Interviewer: Which surface of the target does the binder cover?

Designer: The target is the bacterial Holliday junction resolvase RuvC. An 86-residue minibinder lies across a mostly helical face and reaches the edge of a neighbouring strand. All structures and binding effects here are computed, with no experimental measurement behind them.

Interviewer: The target sequence is: MIIGIDPDLEKSGVAILGKTLELKNLNFAETVELFRTQQDLIRKVVIEAGWLNRKSNFHGYSKQSKSAGERIAKNVGENHATGKLLAEMAQSLGLAVVLVKPVRSKLNAEDFNRITGWRGRSNQEQRDAGMLIHGMK

The starting binder is: DEEIEVKKGGRFLDFDLNNEDDREFLLRWFRKVAKNMTKEQAYQFVDFLEELLKKQAKDDEEELKNVKKLIKKMYKIVEKMEDDDQ

In silico complex, binder last:
């Protein structure tokens, strides 16, 4: 199976592609537990890497420093830390990790359903995670 | 160019567990993600994280010491979480 992840501090969008597509929202502990319990079946973990969207090497975690811009650095650093730590956890379990830049347009539910054949409800984080792995074999 | 495979054996994270500022950042991050966990989930996660970080540190005594410091503080955070009462 292939796992797609749209990292989020509260609950990540998680797509699971086996014979069929599954969409979930999982907190950090639940996502790591998915890696642990399914590690023998997982061929790779594809993670959206927001920190690779810019050419600059953003180091939000190392900027304990200054209060100015703290709100912006806090949001970006915390979500980036979540994705980086999920990648670290997957790698430490011996899973193959692929990082993907956030270069794709976001799809609404109608377009997502048309492209993937998904039936039912979805939210944006789930759809974004699904598009990371859609069409992979 | 849109996809980057993660190199094996190296740390691709910006975090240095021997750096106190990085440990404090991880604790602040953990406090926030733990809000979305049950106390049981948080204990299980910290147990797993401890095992993982100790394995990564191997024979590096300085790193092992700093892993233990971080994990102890994480356990203290979990101990203060509301119990999973029914």
């Amino acid at each position: 199976m292939i796992i797609g992840i749209d990292p989020d501090l509260e609950k990540s969008g998680v797509a699971i592609l086996g014979k069929t597509l599954e969409l979930k929202n999982l907190n950090f502990a639940e996502t790591v537990e998915l890696f642990r319990t399914q590690q023998d079946l997982i061929r790779k973990v594809v993670i959206e890497a927001g920190w690779l969207n810019r050419k600059s090497n953003f180091h939000g975690y190392s900027k304990q420093s200054k209060s100015a811009g703290e709100r912006i650095a806090k949001n970006v650093g915390e979500n980036h830390a979540t994705g980086k730590l999920l990648a670290e956890m997957a790698q430490s379990l011996g899973l193959a990790v692929v990082l993907v830049k956030p270069v794709r347009s976001k799809l609404n539910a109608e377009d997502f359903n048309r492209i993937t054949g998904w039936r039912g409800r979805s939210n944006q984080e789930q759809r974004d995670a699904g598009m990371l792995i859609h069409g992979m074999k | 160019d849109e996809e980057i495979e993660v190199k094996k054996g190296g740390r691709f994270l910006d975090f240095d567990l021997n750096n106190e500022d990085d440990r404090e950042f991880l604790l602040r991050w953990f406090r926030k993600v733990a809000k979305n966990m049950t106390k049981e989930q948080a204990y299980q996660f910290v147990d797993f994280l401890e095992e993982l970080l100790k394995k990564q540190a191997k024979d590096d005594e300085e790193e092992l010491k700093n892993v233990k410091k971080l994990i102890k503080k994480m356990y203290k955070i979990v101990e203060k979480m509301e119990d999973d009462d029914q």

Each round is compared with the running best, initially this binder. Tighter or looser binding after V6G?

Designer: Neither, really, in the prediction. Binder loop residue V6 packs against target V97 and L99 and makes a backbone hydrogen bond with V97. Glycine gives these up and only grazes target Q91, so this grip seems dispensable. V6 stays.

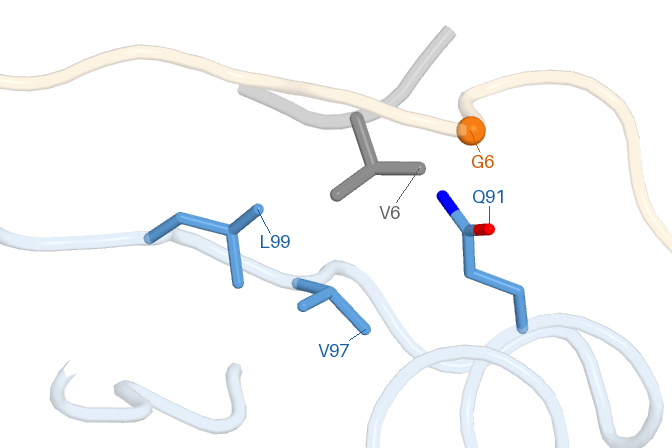
V6G beside target Q91, V97 and L99, with the old side chain gray, the new one orange and target residues blue. Throughout, dashed lines are the polar contacts of just the one model drawn; only those that persist from model to model count as bonds in the text.

Interviewer: How does the L26D and L52M variant stack up against the running best?

Designer: Behind it on predicted binding. L26, in the binder's first helix, rests on target L85, and aspartate loses that contact. In the second helix, M52 keeps the leucine's contacts with target M89 and S92 and adds E88. A charge facing hydrophobic L85 is the likelier problem, though the pair isn't separated.

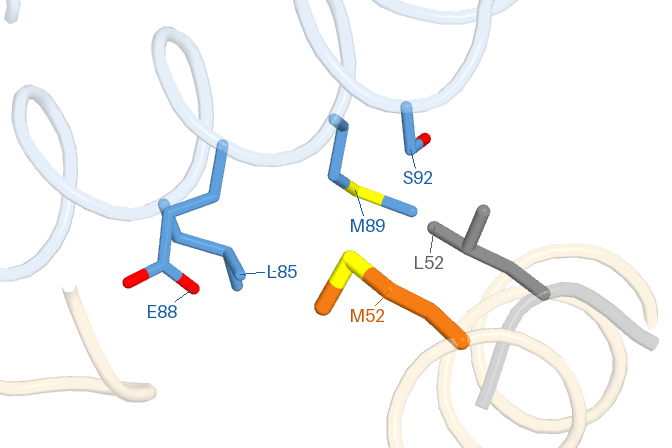
L52M with target L85, E88, M89 and S92.

Interviewer: Does L26M alone leave affinity intact?

Designer: Yes, predicted affinity is intact. Methionine packs on target L85 as leucine does, which suggests that either hydrophobic side chain serves. With nothing gained, L26 stays.

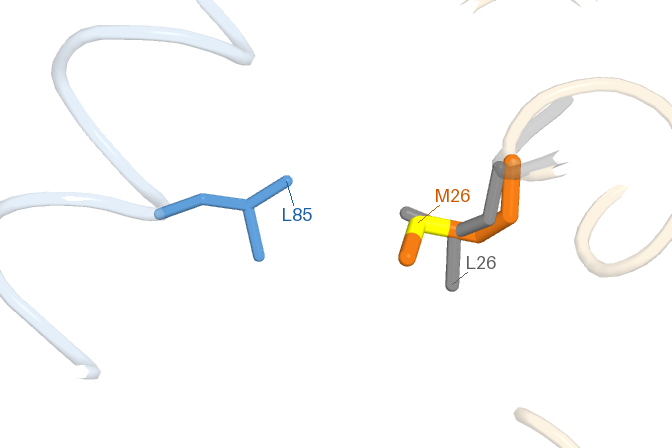
L26M next to target L85.

Interviewer: Verdict on E3D with F12R?

Designer: Neutral, as modelled. On the binder's strand, D3 touches target V98 just as E3 does. In the loop, F12 covers target K84, A87, E88 and Q91, whereas arginine merely brushes E88. The contacts don't explain why that loss is tolerated. Neither substitution is kept.

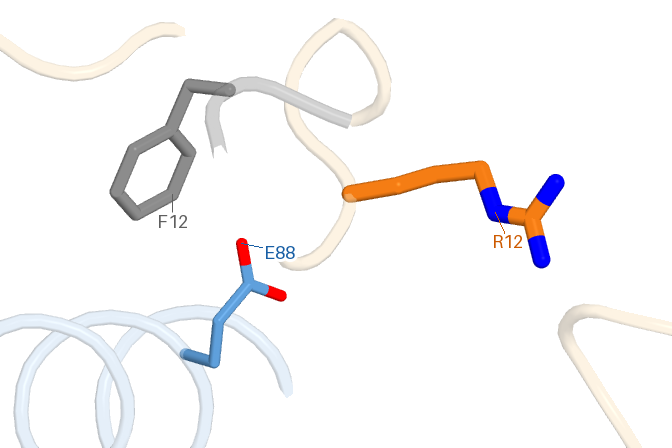
F12R near target E88, with the old binder laid onto the new pose.

Interviewer: Is binding lower or higher after F15R and F25Y?

Designer: Much lower by prediction, and the binder has no reliable placement. Its loop residue F15 grazes target A81, and F25 in the first helix packs against that alanine. A charge or a hydroxyl may be hard to accommodate by this small nonpolar residue, but I can't tell which matters.

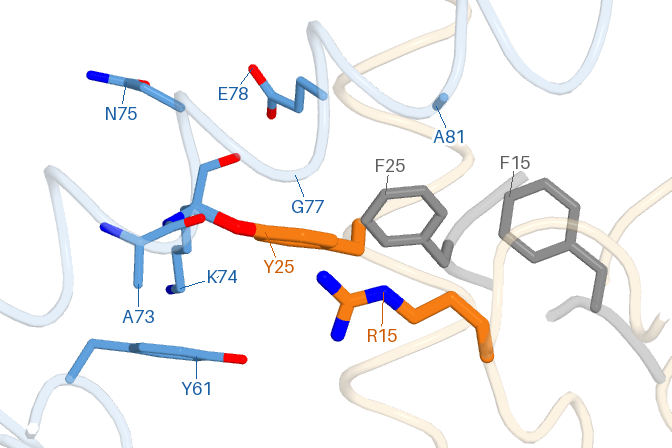
F25Y and F15R with target residues including K74, G77, E78 and A81.

Interviewer: Suppose someone swapped in K8G and M37Y. Would that be an upgrade?

Designer: No, a predicted downgrade. Binder position 8 only skims target Q91 either way. M37, in the loop between the binder's helices, touches target A29, and tyrosine extends that to N27 and F28. The added contact doesn't account for the decline; the ring may fit awkwardly, or glycine may loosen its loop.

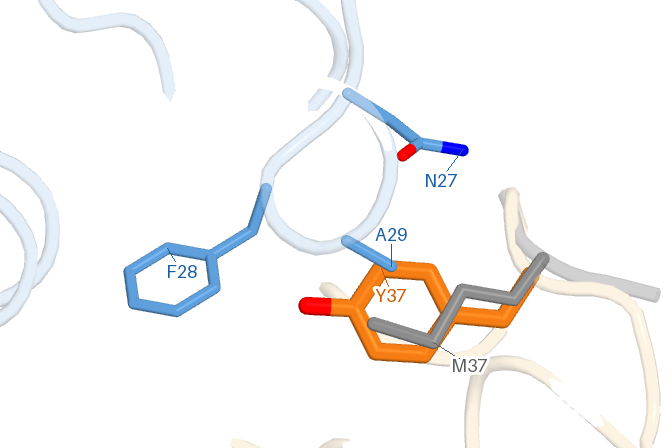
M37Y against target N27, F28 and A29.

Interviewer: Tighter or looser after E2Y and E3H?

Designer: Neither, the prediction says. Binder position 2 keeps its hydrogen bond to target K101, which runs between backbones and needs no particular side chain. H3 adds target V100 to the existing V98 contact without evident benefit, so the running best stands.

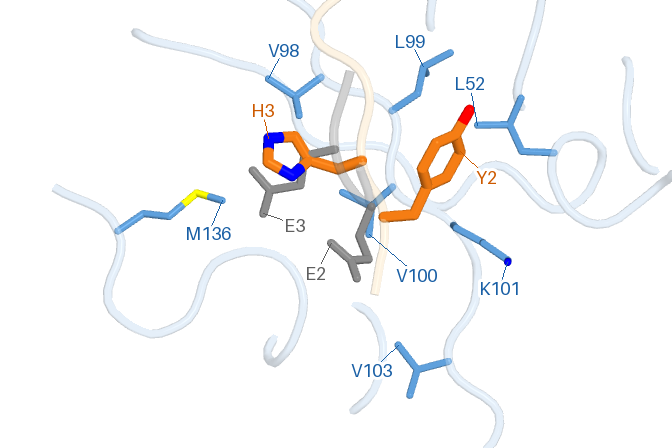
E2Y and E3H with target residues including V98, L99, V100 and K101.

Interviewer: How does M37R stack up?

Designer: Far behind on predicted binding, with no convincing pose. This single substitution replaces the binder methionine lying on target A29 with a long, charged side chain. I infer that the spot favors something nonpolar and, given the tyrosine variant, perhaps flexible too.

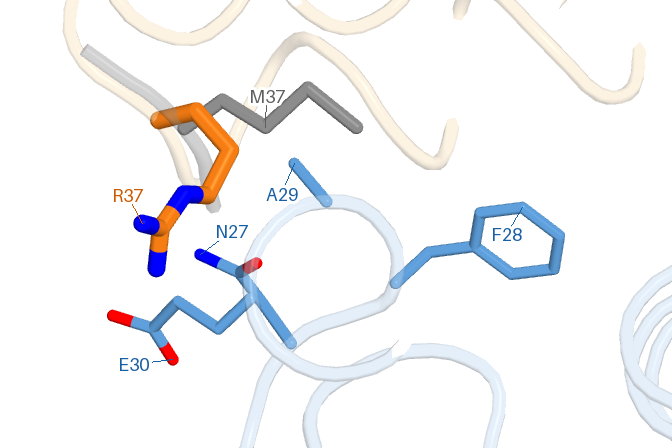
M37R near target N27, F28, A29 and E30, with the variant laid onto the earlier design's pose.

Interviewer: Does I4P leave affinity intact?

Designer: Yes, computed affinity holds. I4, in the binder's strand, makes a backbone hydrogen bond with target L99. Proline, which has no amide hydrogen, makes no lasting contact, and the binder's backbone bonds to target K101 and V97 go too. The strand pairing apparently contributes little. I4 is retained.

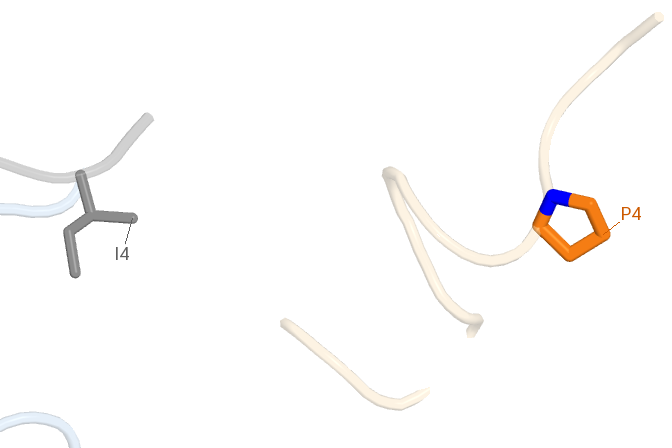
I4P, with the old binder laid onto the new pose and no target residue close enough to draw.

Interviewer: Verdict on W29F?

Designer: Strongly beneficial in the prediction, and it becomes the running best. W29, in the binder's first helix, packs on target F28, T82 and L85 and hydrogen-bonds to T82. Phenylalanine gives up that bond and the F28 contact, keeps packing on T82 and L85, and reaches L9 and A81. The pose shifts, bringing binder F48 against target E88 and S92. The smaller ring probably seats better in this largely nonpolar patch, outweighing the lost hydrogen bond.

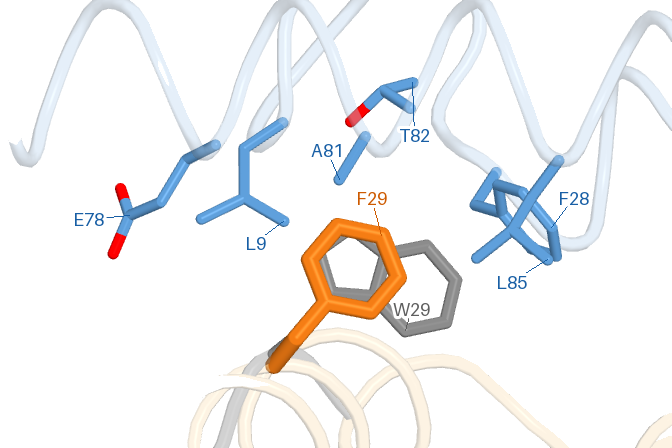
W29F among target L9, F28, E78, A81, T82 and L85.

Interviewer: On that background, is binding lower or higher after F12A and Q56N?

Designer: Predicted to be much lower. Binder F12 now spans target K84, A87, E88, Q91, V97 and L99, with a backbone hydrogen bond to E88. Alanine only grazes K84 and E88, and binder L13 also loses its backbone bond to E88. In the second helix, N56 loses glutamine's faint touch on E88. The loop's hold may matter more in this pose than when arginine was tolerated, though both substitutions could contribute.

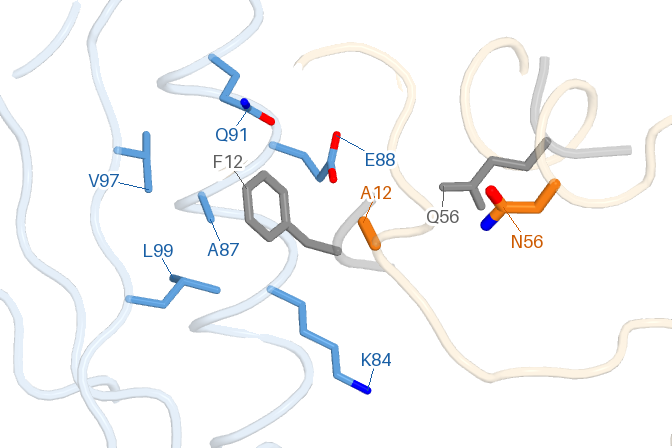
F12A and Q56N with target K84, A87, E88, Q91, V97 and L99.

Interviewer: Would swapping in F48R be an upgrade?

Designer: No, a large predicted downgrade. F48, in the binder's second helix, lies across target E88, M89 and S92, while arginine keeps only M89. Nearby E88 might seem to invite a positive charge, but no salt bridge appears. The site seems to need the ring's broad nonpolar face.

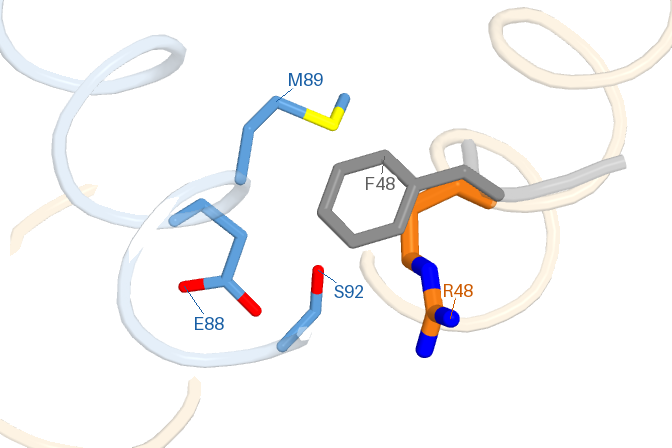
F48R with target E88, M89 and S92.

Interviewer: Tighter or looser after E3L and F45T?

Designer: Looser, as computed. On the binder's strand, L3 packs on target V98 and V100, where glutamate only skims V100. In the second helix, T45 still touches target F28 but offers much less surface than phenylalanine. Since the other variants at position 3 are level, I suspect the lost ring, without proof.

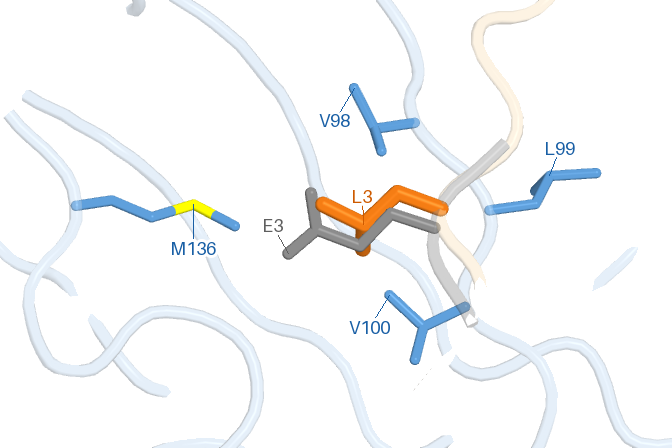
E3L by target V98, L99, V100 and M136.

Interviewer: How does F45K stack up?

Designer: Far behind in predicted binding, and no dependable pose emerges. This isolates binder position 45. Replacing its ring with lysine probably puts a charge against target F28 with nothing to compensate for burying it.

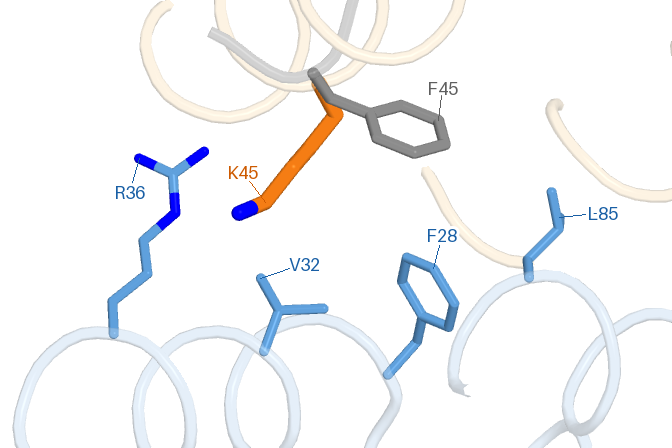
F45K with target F28, V32, R36 and L85.

Interviewer: Do F12V and R28S leave affinity intact?

Designer: Predicted affinity actually increases, and both enter the running best. Binder V12 drops the ring's contacts with target Q91, V97 and L99 but keeps K84, A87, E88 and the backbone bond to E88. Valine may supply just the bulk that alanine lacks. In the first helix, binder R28 has no steady contact, and serine lightly touches target K74. Removing a positive charge near that lysine might help, although binder K32 now sits close to it. Neither substitution can take the credit alone.

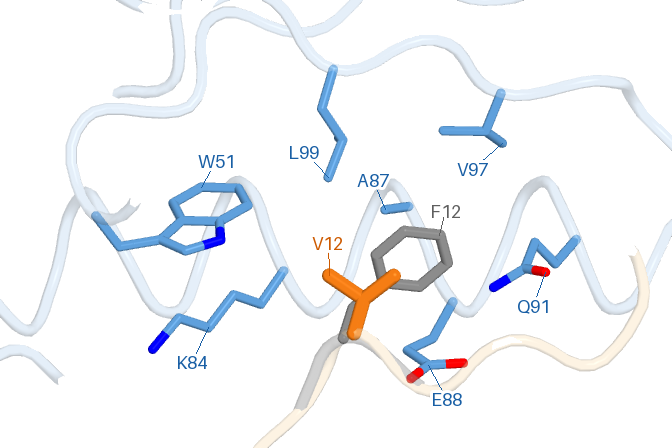
F12V with target residues including K84, A87, E88 and Q91.

Interviewer: Verdict on D14E with F45Y?

Designer: Strongly detrimental, by prediction. Binder loop residue D14 forms a salt bridge with target K84, which the longer glutamate loses despite having the same charge. Y45 keeps target F28 and adds M89, but the pose shifts and binder F48 leaves target E88 and S92. The broken bridge, a poorly accommodated hydroxyl, or both could be responsible.

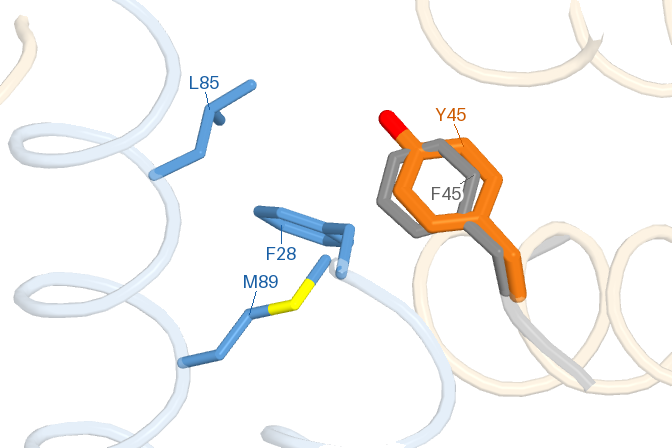
F45Y with target F28, L85 and M89, with the old binder laid onto the new pose.

Interviewer: Is binding lower or higher after F25L?

Designer: Lower, as modelled. Binder F25 now covers target G77, E78 and A81, and leucine no longer reaches A81. Glycine and alanine leave a shallow patch on the target's helix that a flat, nonpolar ring probably covers best.

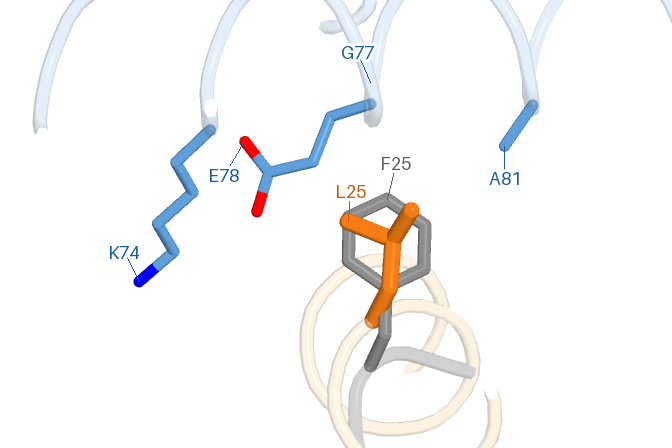
F25L against target K74, G77, E78 and A81.

Interviewer: Would V46A be an upgrade?

Designer: No, more of a wash in the prediction. This position in the binder's second helix makes no steady target contact with either side chain, which likely explains the indifference. V46 stays.

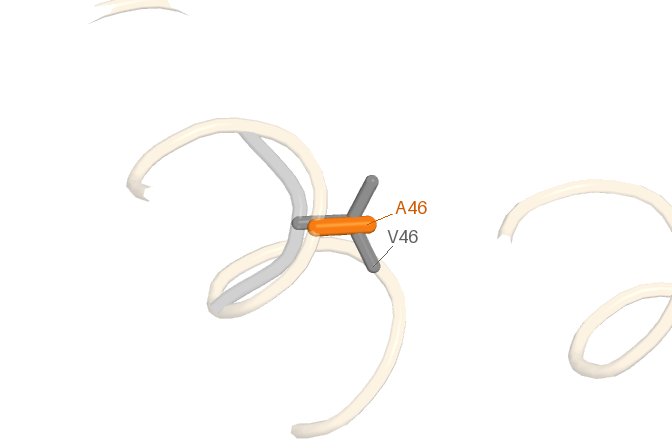
V46A, with no target residue close enough to draw.

Interviewer: Which design comes out best overall?

Designer: The one carrying W29F, F12V and R28S. It is predicted to bind far better than the start, with a confidently modelled interface.

Its sequence is: DEEIEVKKGGRVLDFDLNNEDDREFLLSFFRKVAKNMTKEQAYQFVDFLEELLKKQAKDDEEELKNVKKLIKKMYKIVEKMEDDDQ

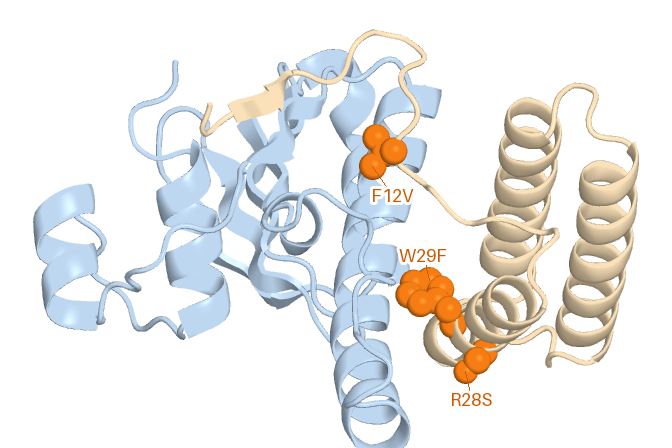
The whole final complex, with the target pale blue, the binder pale orange and the side chains that differ from the start as orange spheres.

Interviewer: So what does this target want from a binder?

Designer: The predictions favor phenylalanines against its helical face: binder F29 on target L9, A81, T82 and L85; F25 on G77, E78 and A81; F45 on F28; and F48 across E88, M89 and S92. They also favor leucine or methionine at binder position 26 and methionine at 37.

In the binder's loop, they favor V12, paired with S28 in the first helix, and keeping both the backbone bonds to target E88 and the D14 salt bridge to target K84, though these features aren't tested singly. The strand at the binder's start is more forgiving.

They disfavor positive charges at binder positions 37, 45 and 48, tryptophan at 29 and leucine at 25. Extra contacts alone are a poor guide, since the favored changes seem to come from side chains sized to fit.